Q: The target is a bacterial protein containing a Type ISP restriction-modification enzyme LLaBIII C-terminal specificity domain.

Target sequence: MAALIWMHTLAIGYSPDYLEENADGIRENFPRIPLPNSKDLLISSANLGRKVSLLLDTETKVECVTTGTIHPNLRCIAVTSRVDGGKLNPDKDLALTARWGFAGKEGVTMPGKGRIQERAYNSQELQVVSDLDQALLGATTRDIYLNEVAYWKNIPERVWDYMIGGYQVIKKWLSYREEPLLGRPLKREEVQEVSHMARRIAAILILEPELNENYELVKQATYNWSSPSS

Starting 86-residue minibinder: SEEEERELREMAITLGAMYVYLQRAPDDEELFEEKKDLFFEILDELEERGGVDDEEAEEIREAYRRLARRFRRAAREVEREARRRR

What is the site like?

A: It has a hydrophobic patch, including target Ile5, Trp6, Leu35 and Trp225, and charged residues such as target Asp57, Glu59 and Arg177. The binder meets it mainly through helices 1 and 3. All structures and effects here are computed predictions, untested by experiment. Residues belong to the binder unless labelled as the target's.

Q: I'm tempted to drop Ile13Phe+Gln23Tyr. Would I miss a better binder?

A: No, drop it; predicted binding declines sharply. In helix 1, Ile13 nestles among target Ile5, Ile33, Leu35 and Trp225, while Gln23 hydrogen-bonds to target Tyr14. The rings may be too bulky, but this candidate cannot be placed reliably.

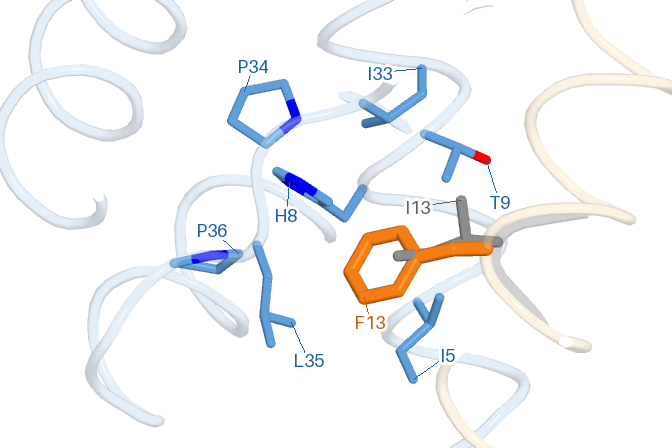
Ile13Phe near target Ile5, Ile33 and Leu35, with the old side chain gray, the new one orange and target residues blue. Throughout, dashed lines are the polar contacts of just the one model drawn; some don't hold up in repeat predictions, and the text doesn't count them.

Q: Does Pro26Ser+Arg66Leu cost us anything?

A: Yes, modelled binding weakens. On helix 3, Leu66 still touches target Asp57 but cannot keep arginine's salt bridge, a plausible cause. Loop position 26 only grazes the target either way, though losing proline could also loosen the loop.

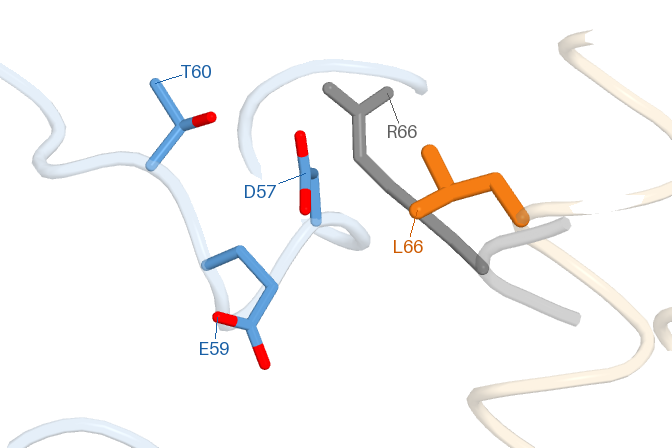
Arg66Leu beside target Asp57, Glu59 and Thr60.

Q: Good or bad for binding: Val52Leu+Glu81Ala?

A: Good, by a large predicted margin, so this becomes the parent sequence for further mutations. Loop residue Leu52 rests against target Ala2 and Ala3, which the shorter valine hardly reaches. On helix 3, Ala81 brushes target Thr109 and Leu181, whereas glutamate has no lasting contact. Either mutation could drive the gain.

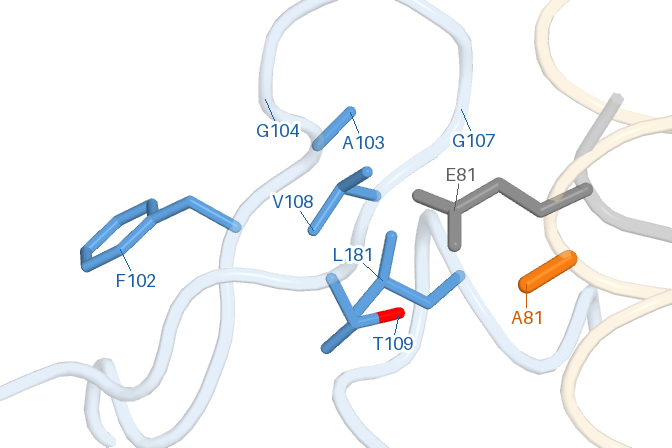
Glu81Ala near target Ala103, Thr109 and Leu181.

Q: Does Arg24Met+Leu46Glu bring stronger binding than the parent sequence?

A: No, expected binding weakens greatly, and no dependable complex emerges. Arg24, on helix 1, lies against target Tyr14 and Leu19, and Leu46, on helix 2, skims target Ala2. Removing the first charge or introducing the second could be responsible.

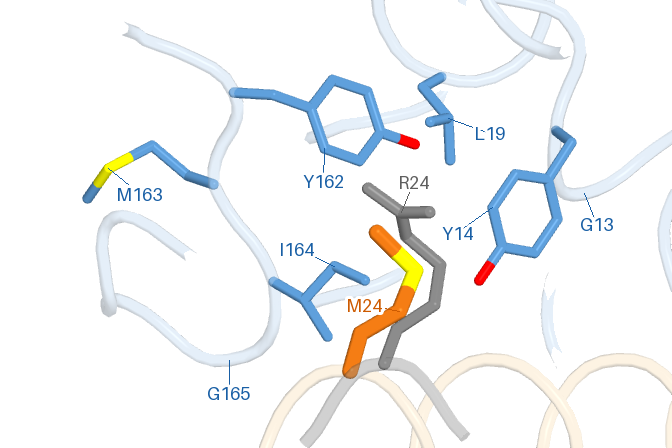
Arg24Met near target Tyr14, Leu19 and Gly165.

Q: Would dropping Ile13Phe+Arg24Phe mean missing a better binder?

A: No, predicted binding falls steeply. Rings replace isoleucine in the hydrophobic patch and arginine beside target Tyr14, leaving the binder's placement uncertain. Both candidates with Phe13 fare poorly, suggesting crowding, though neither isolates it.

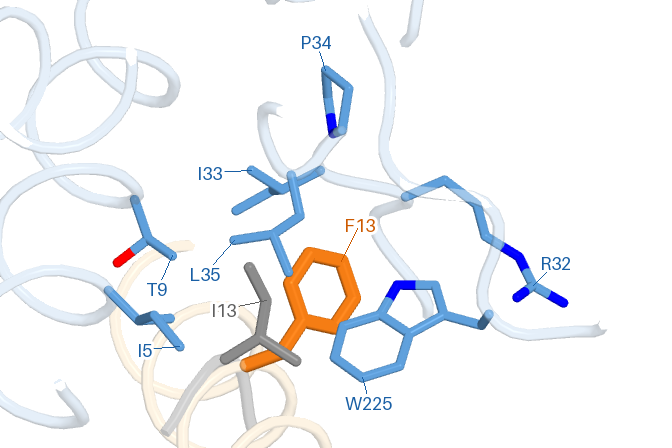
Ile13Phe among target Ile5, Thr9, Leu35 and Trp225.

Q: Is there a cost to Ile13Ser+Lys35Tyr?

A: Yes, computed binding drops. Ser13 keeps target Trp225 but loses target Ile5, Thr9, Ile33 and Leu35, so it is probably too small and polar. On helix 2, Tyr35 gives up only lysine's faint touch on target Phe30.

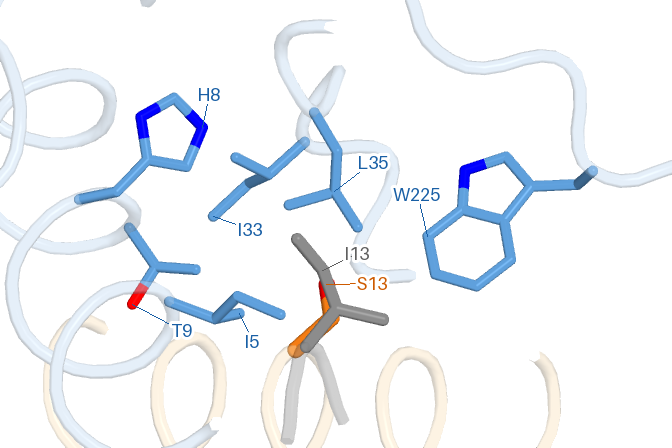
Ile13Ser among target Ile5, Ile33, Leu35 and Trp225.

Q: Good or bad: Glu3Gln+Glu77Ile?

A: Neither, as predicted, so the parent sequence stays. Position 3 has no persistent contact either way. On helix 3, position 77 trades a salt bridge with target Arg177 for packing against target Tyr176, perhaps an even exchange.

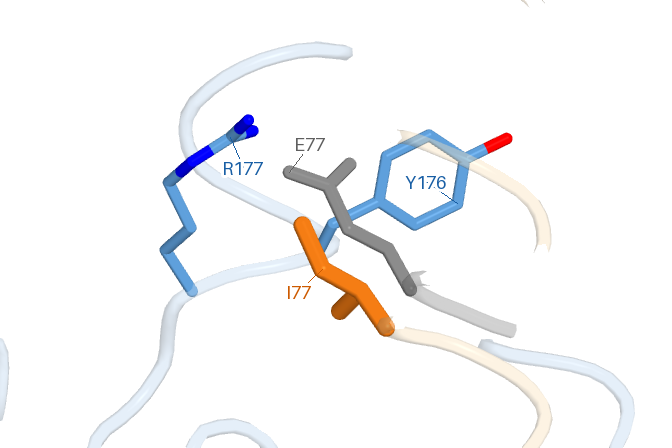
Glu77Ile beside target Tyr176 and Arg177.

Q: Does Ala12Phe+Ile13Leu strengthen binding?

A: No, modelled binding is far weaker, with no trustworthy arrangement of the complex. Ala12 sits against target Ala2 and Ile5, where a ring may not fit. Leucine's different branching might also disturb the neighbouring contacts that Ile13 makes.

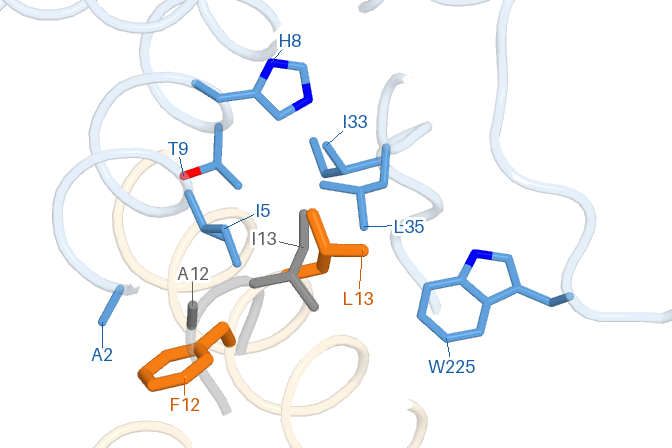
Ala12Phe+Ile13Leu near target Ala2, Ile5 and Leu35.

Q: I'm inclined to skip Leu15Met+Gly51Phe+Leu52Val. Would I miss an improvement?

A: No, expected binding declines. Met15 keeps leucine's contact with target Trp6. In the loop, Phe51 expands glycine's faint touch into packing against target Met1, Ala2 and Ile5, while Val52 loses target Ala3. Shortening Leu52 or sacrificing glycine's flexibility may outweigh the added packing.

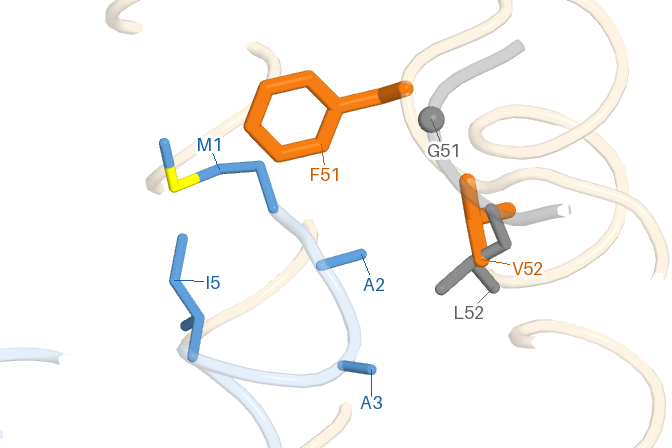
Gly51Phe+Leu52Val beside target Met1, Ala2, Ala3 and Ile5.

Q: Does Arg9Lys+Glu10Arg cost us any binding?

A: No, it gains predicted binding and becomes the parent sequence. On helix 1, Lys9 keeps arginine's contacts with target Ile5, Leu35, Tyr223 and Trp225, and Arg10, like glutamate, meets target Trp225. Arginine's positive charge may suit that aromatic ring, but the contacts alone don't explain the gain.

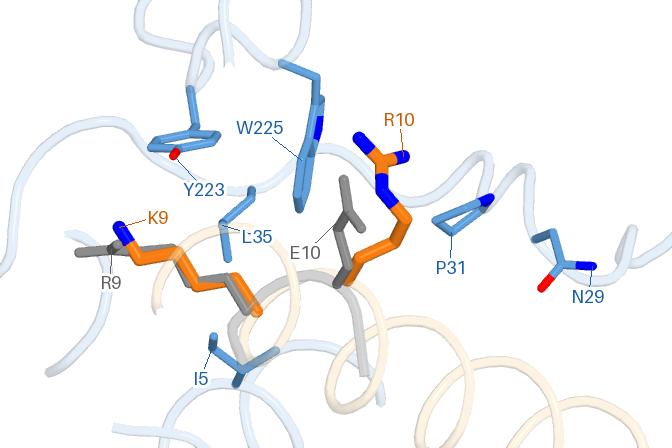
Arg9Lys+Glu10Arg near target Leu35, Tyr223 and Trp225.

Q: Is Tyr21Phe+Gln23Leu+Phe71Lys good or bad for binding?

A: Good, according to the prediction, and all three join the parent sequence. Gln23 touches target Tyr14 and Leu56, whereas Leu23 meets target Leu10 and Leu56, plausibly a better hydrophobic match. Position 21 shifts a glancing contact from target Ile26 to target Phe30. On helix 3, Lys71 grazes target Ile164, where phenylalanine has no stable partner. Their contributions cannot be separated.

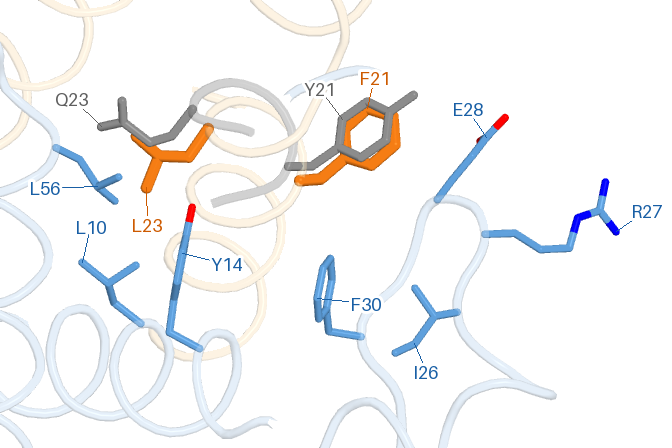
Tyr21Phe+Gln23Leu near target Leu10, Tyr14, Phe30 and Leu56.

Q: Does Phe21Tyr+Arg24Ile bind more strongly than that parent sequence?

A: No, computed binding weakens greatly. Ile24 keeps the backbone hydrogen bond to target Gly165 but loses arginine's packing against target Tyr14, Leu19 and Phe30. Tyr21 now leans on target Ile26 and Asn29. Since earlier parent sequences tolerate Tyr21, losing arginine's reach is the likelier cause.

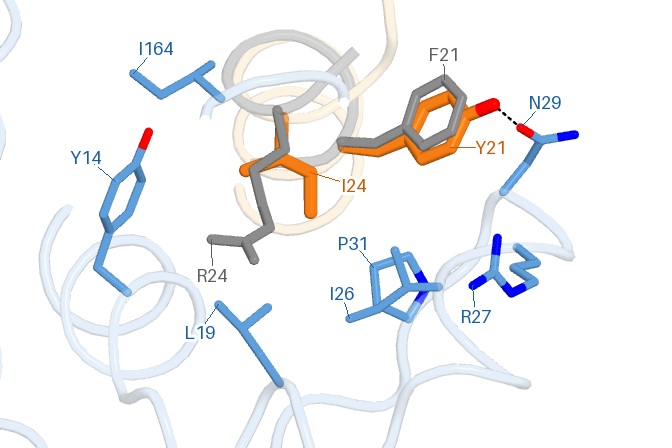
Phe21Tyr+Arg24Ile near target Tyr14, Leu19, Ile26 and Asn29.

Q: If I leave out Lys9Phe+Ala17Tyr+Arg85Phe, am I missing a better binder?

A: No, it is predicted to bind about the same, so the parent sequence stands. Phe9 keeps lysine's partners, and Tyr17 reaches target Pro31, whereas alanine only skims the surface. On helix 3, Phe85 loses arginine's packing and its hydrogen bonds to target Gly107 and Thr109. Gains and losses may cancel.

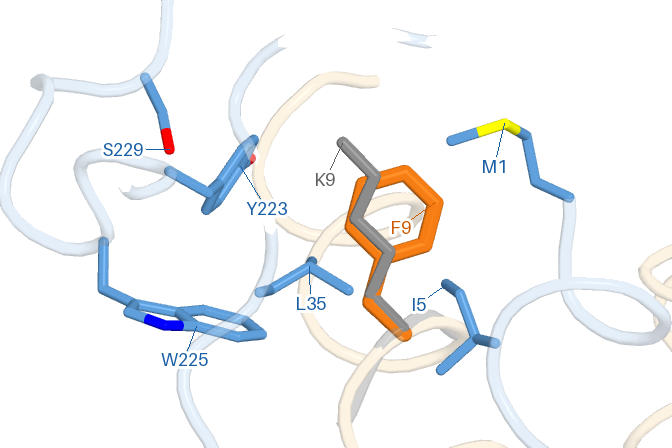
Lys9Phe among target Met1, Ile5, Leu35, Tyr223 and Trp225.

Q: Do we lose anything with Glu56Arg+Arg66Asn+Glu77Asp?

A: Yes, a great deal of modelled binding. Asn66 loses arginine's salt bridges to target Asp57 and Glu59 and its hydrogen bond to target Thr60. Asp77 touches target Tyr176 instead of pairing with target Arg177, while position 56 stays against target Ala3 despite its reversed charge. Disrupted charge pairing along helix 3 probably contributes.

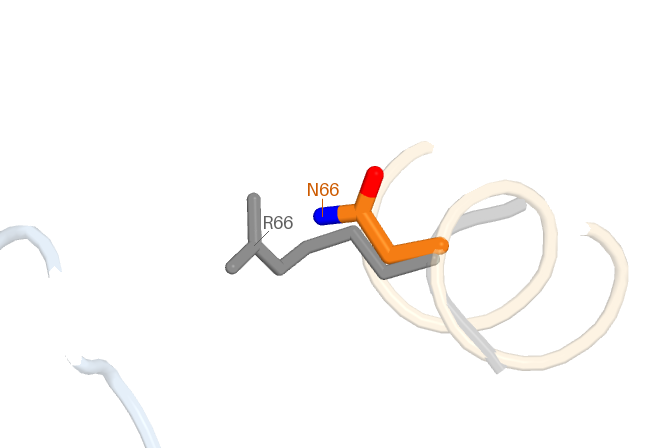
Arg66Asn, with the old binder laid onto the new pose and no target residue close enough to draw.

Q: Good or bad for binding: Leu23Phe+Arg84Lys?

A: Bad, with a large predicted loss. Phe23 keeps target Leu56 but exchanges target Leu10 for target Ile164. On helix 3, Lys84 loses arginine's hydrogen bond to the backbone of target Leu182. Either the ring's bulk or lysine's shorter reach could matter.

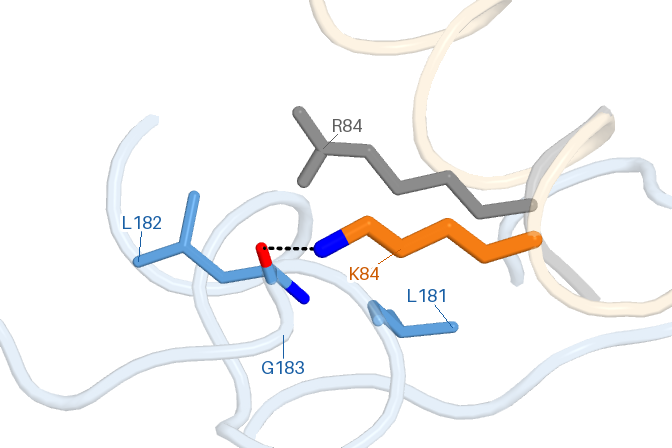
Arg84Lys beside target Leu181, Leu182 and Gly183.

Q: Which candidate is best overall?

A: The one carrying Arg9Lys+Glu10Arg+Tyr21Phe+Gln23Leu+Val52Leu+Phe71Lys+Glu81Ala, predicted to bind far better than the start.

Its sequence: SEEEERELKRMAITLGAMYVFLLRAPDDEELFEEKKDLFFEILDELEERGGLDDEEAEEIREAYRRLARRKRRAAREVERAARRRR

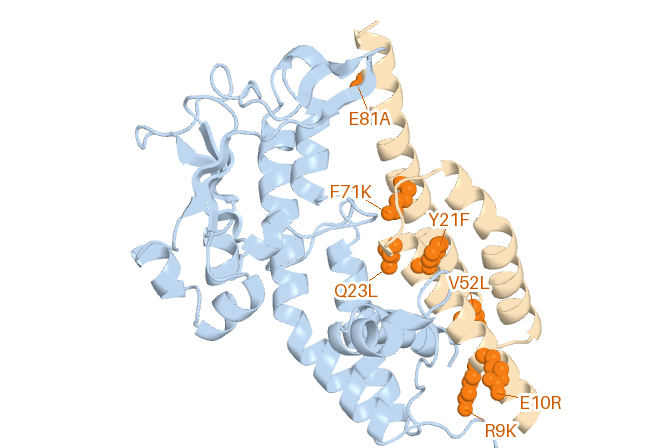
The final complex, with the target pale blue, the binder pale orange and side chains that differ from the start as orange spheres.

Q: What does this target want from a binder?

A: The predictions favor closely fitted nonpolar side chains against its hydrophobic surface: small Ala12, branched Ile13, and leucines at 23 and 52. They also favor long, positively charged side chains near its aromatic rings, with Lys9 and Arg10 at target Trp225 and Arg24 at target Tyr14, although position 9 seems to accept phenylalanine too.

Along helix 3, they favor Arg66 facing target Asp57 and Glu59, a small residue at 81, and Arg84 reaching the target backbone. Position 77 appears to take either glutamate or isoleucine.

They argue against rings at 12, 13 and 23, serine at 13, and replacing Arg24 or Arg66. Because every candidate combines mutations, each preference remains an inference.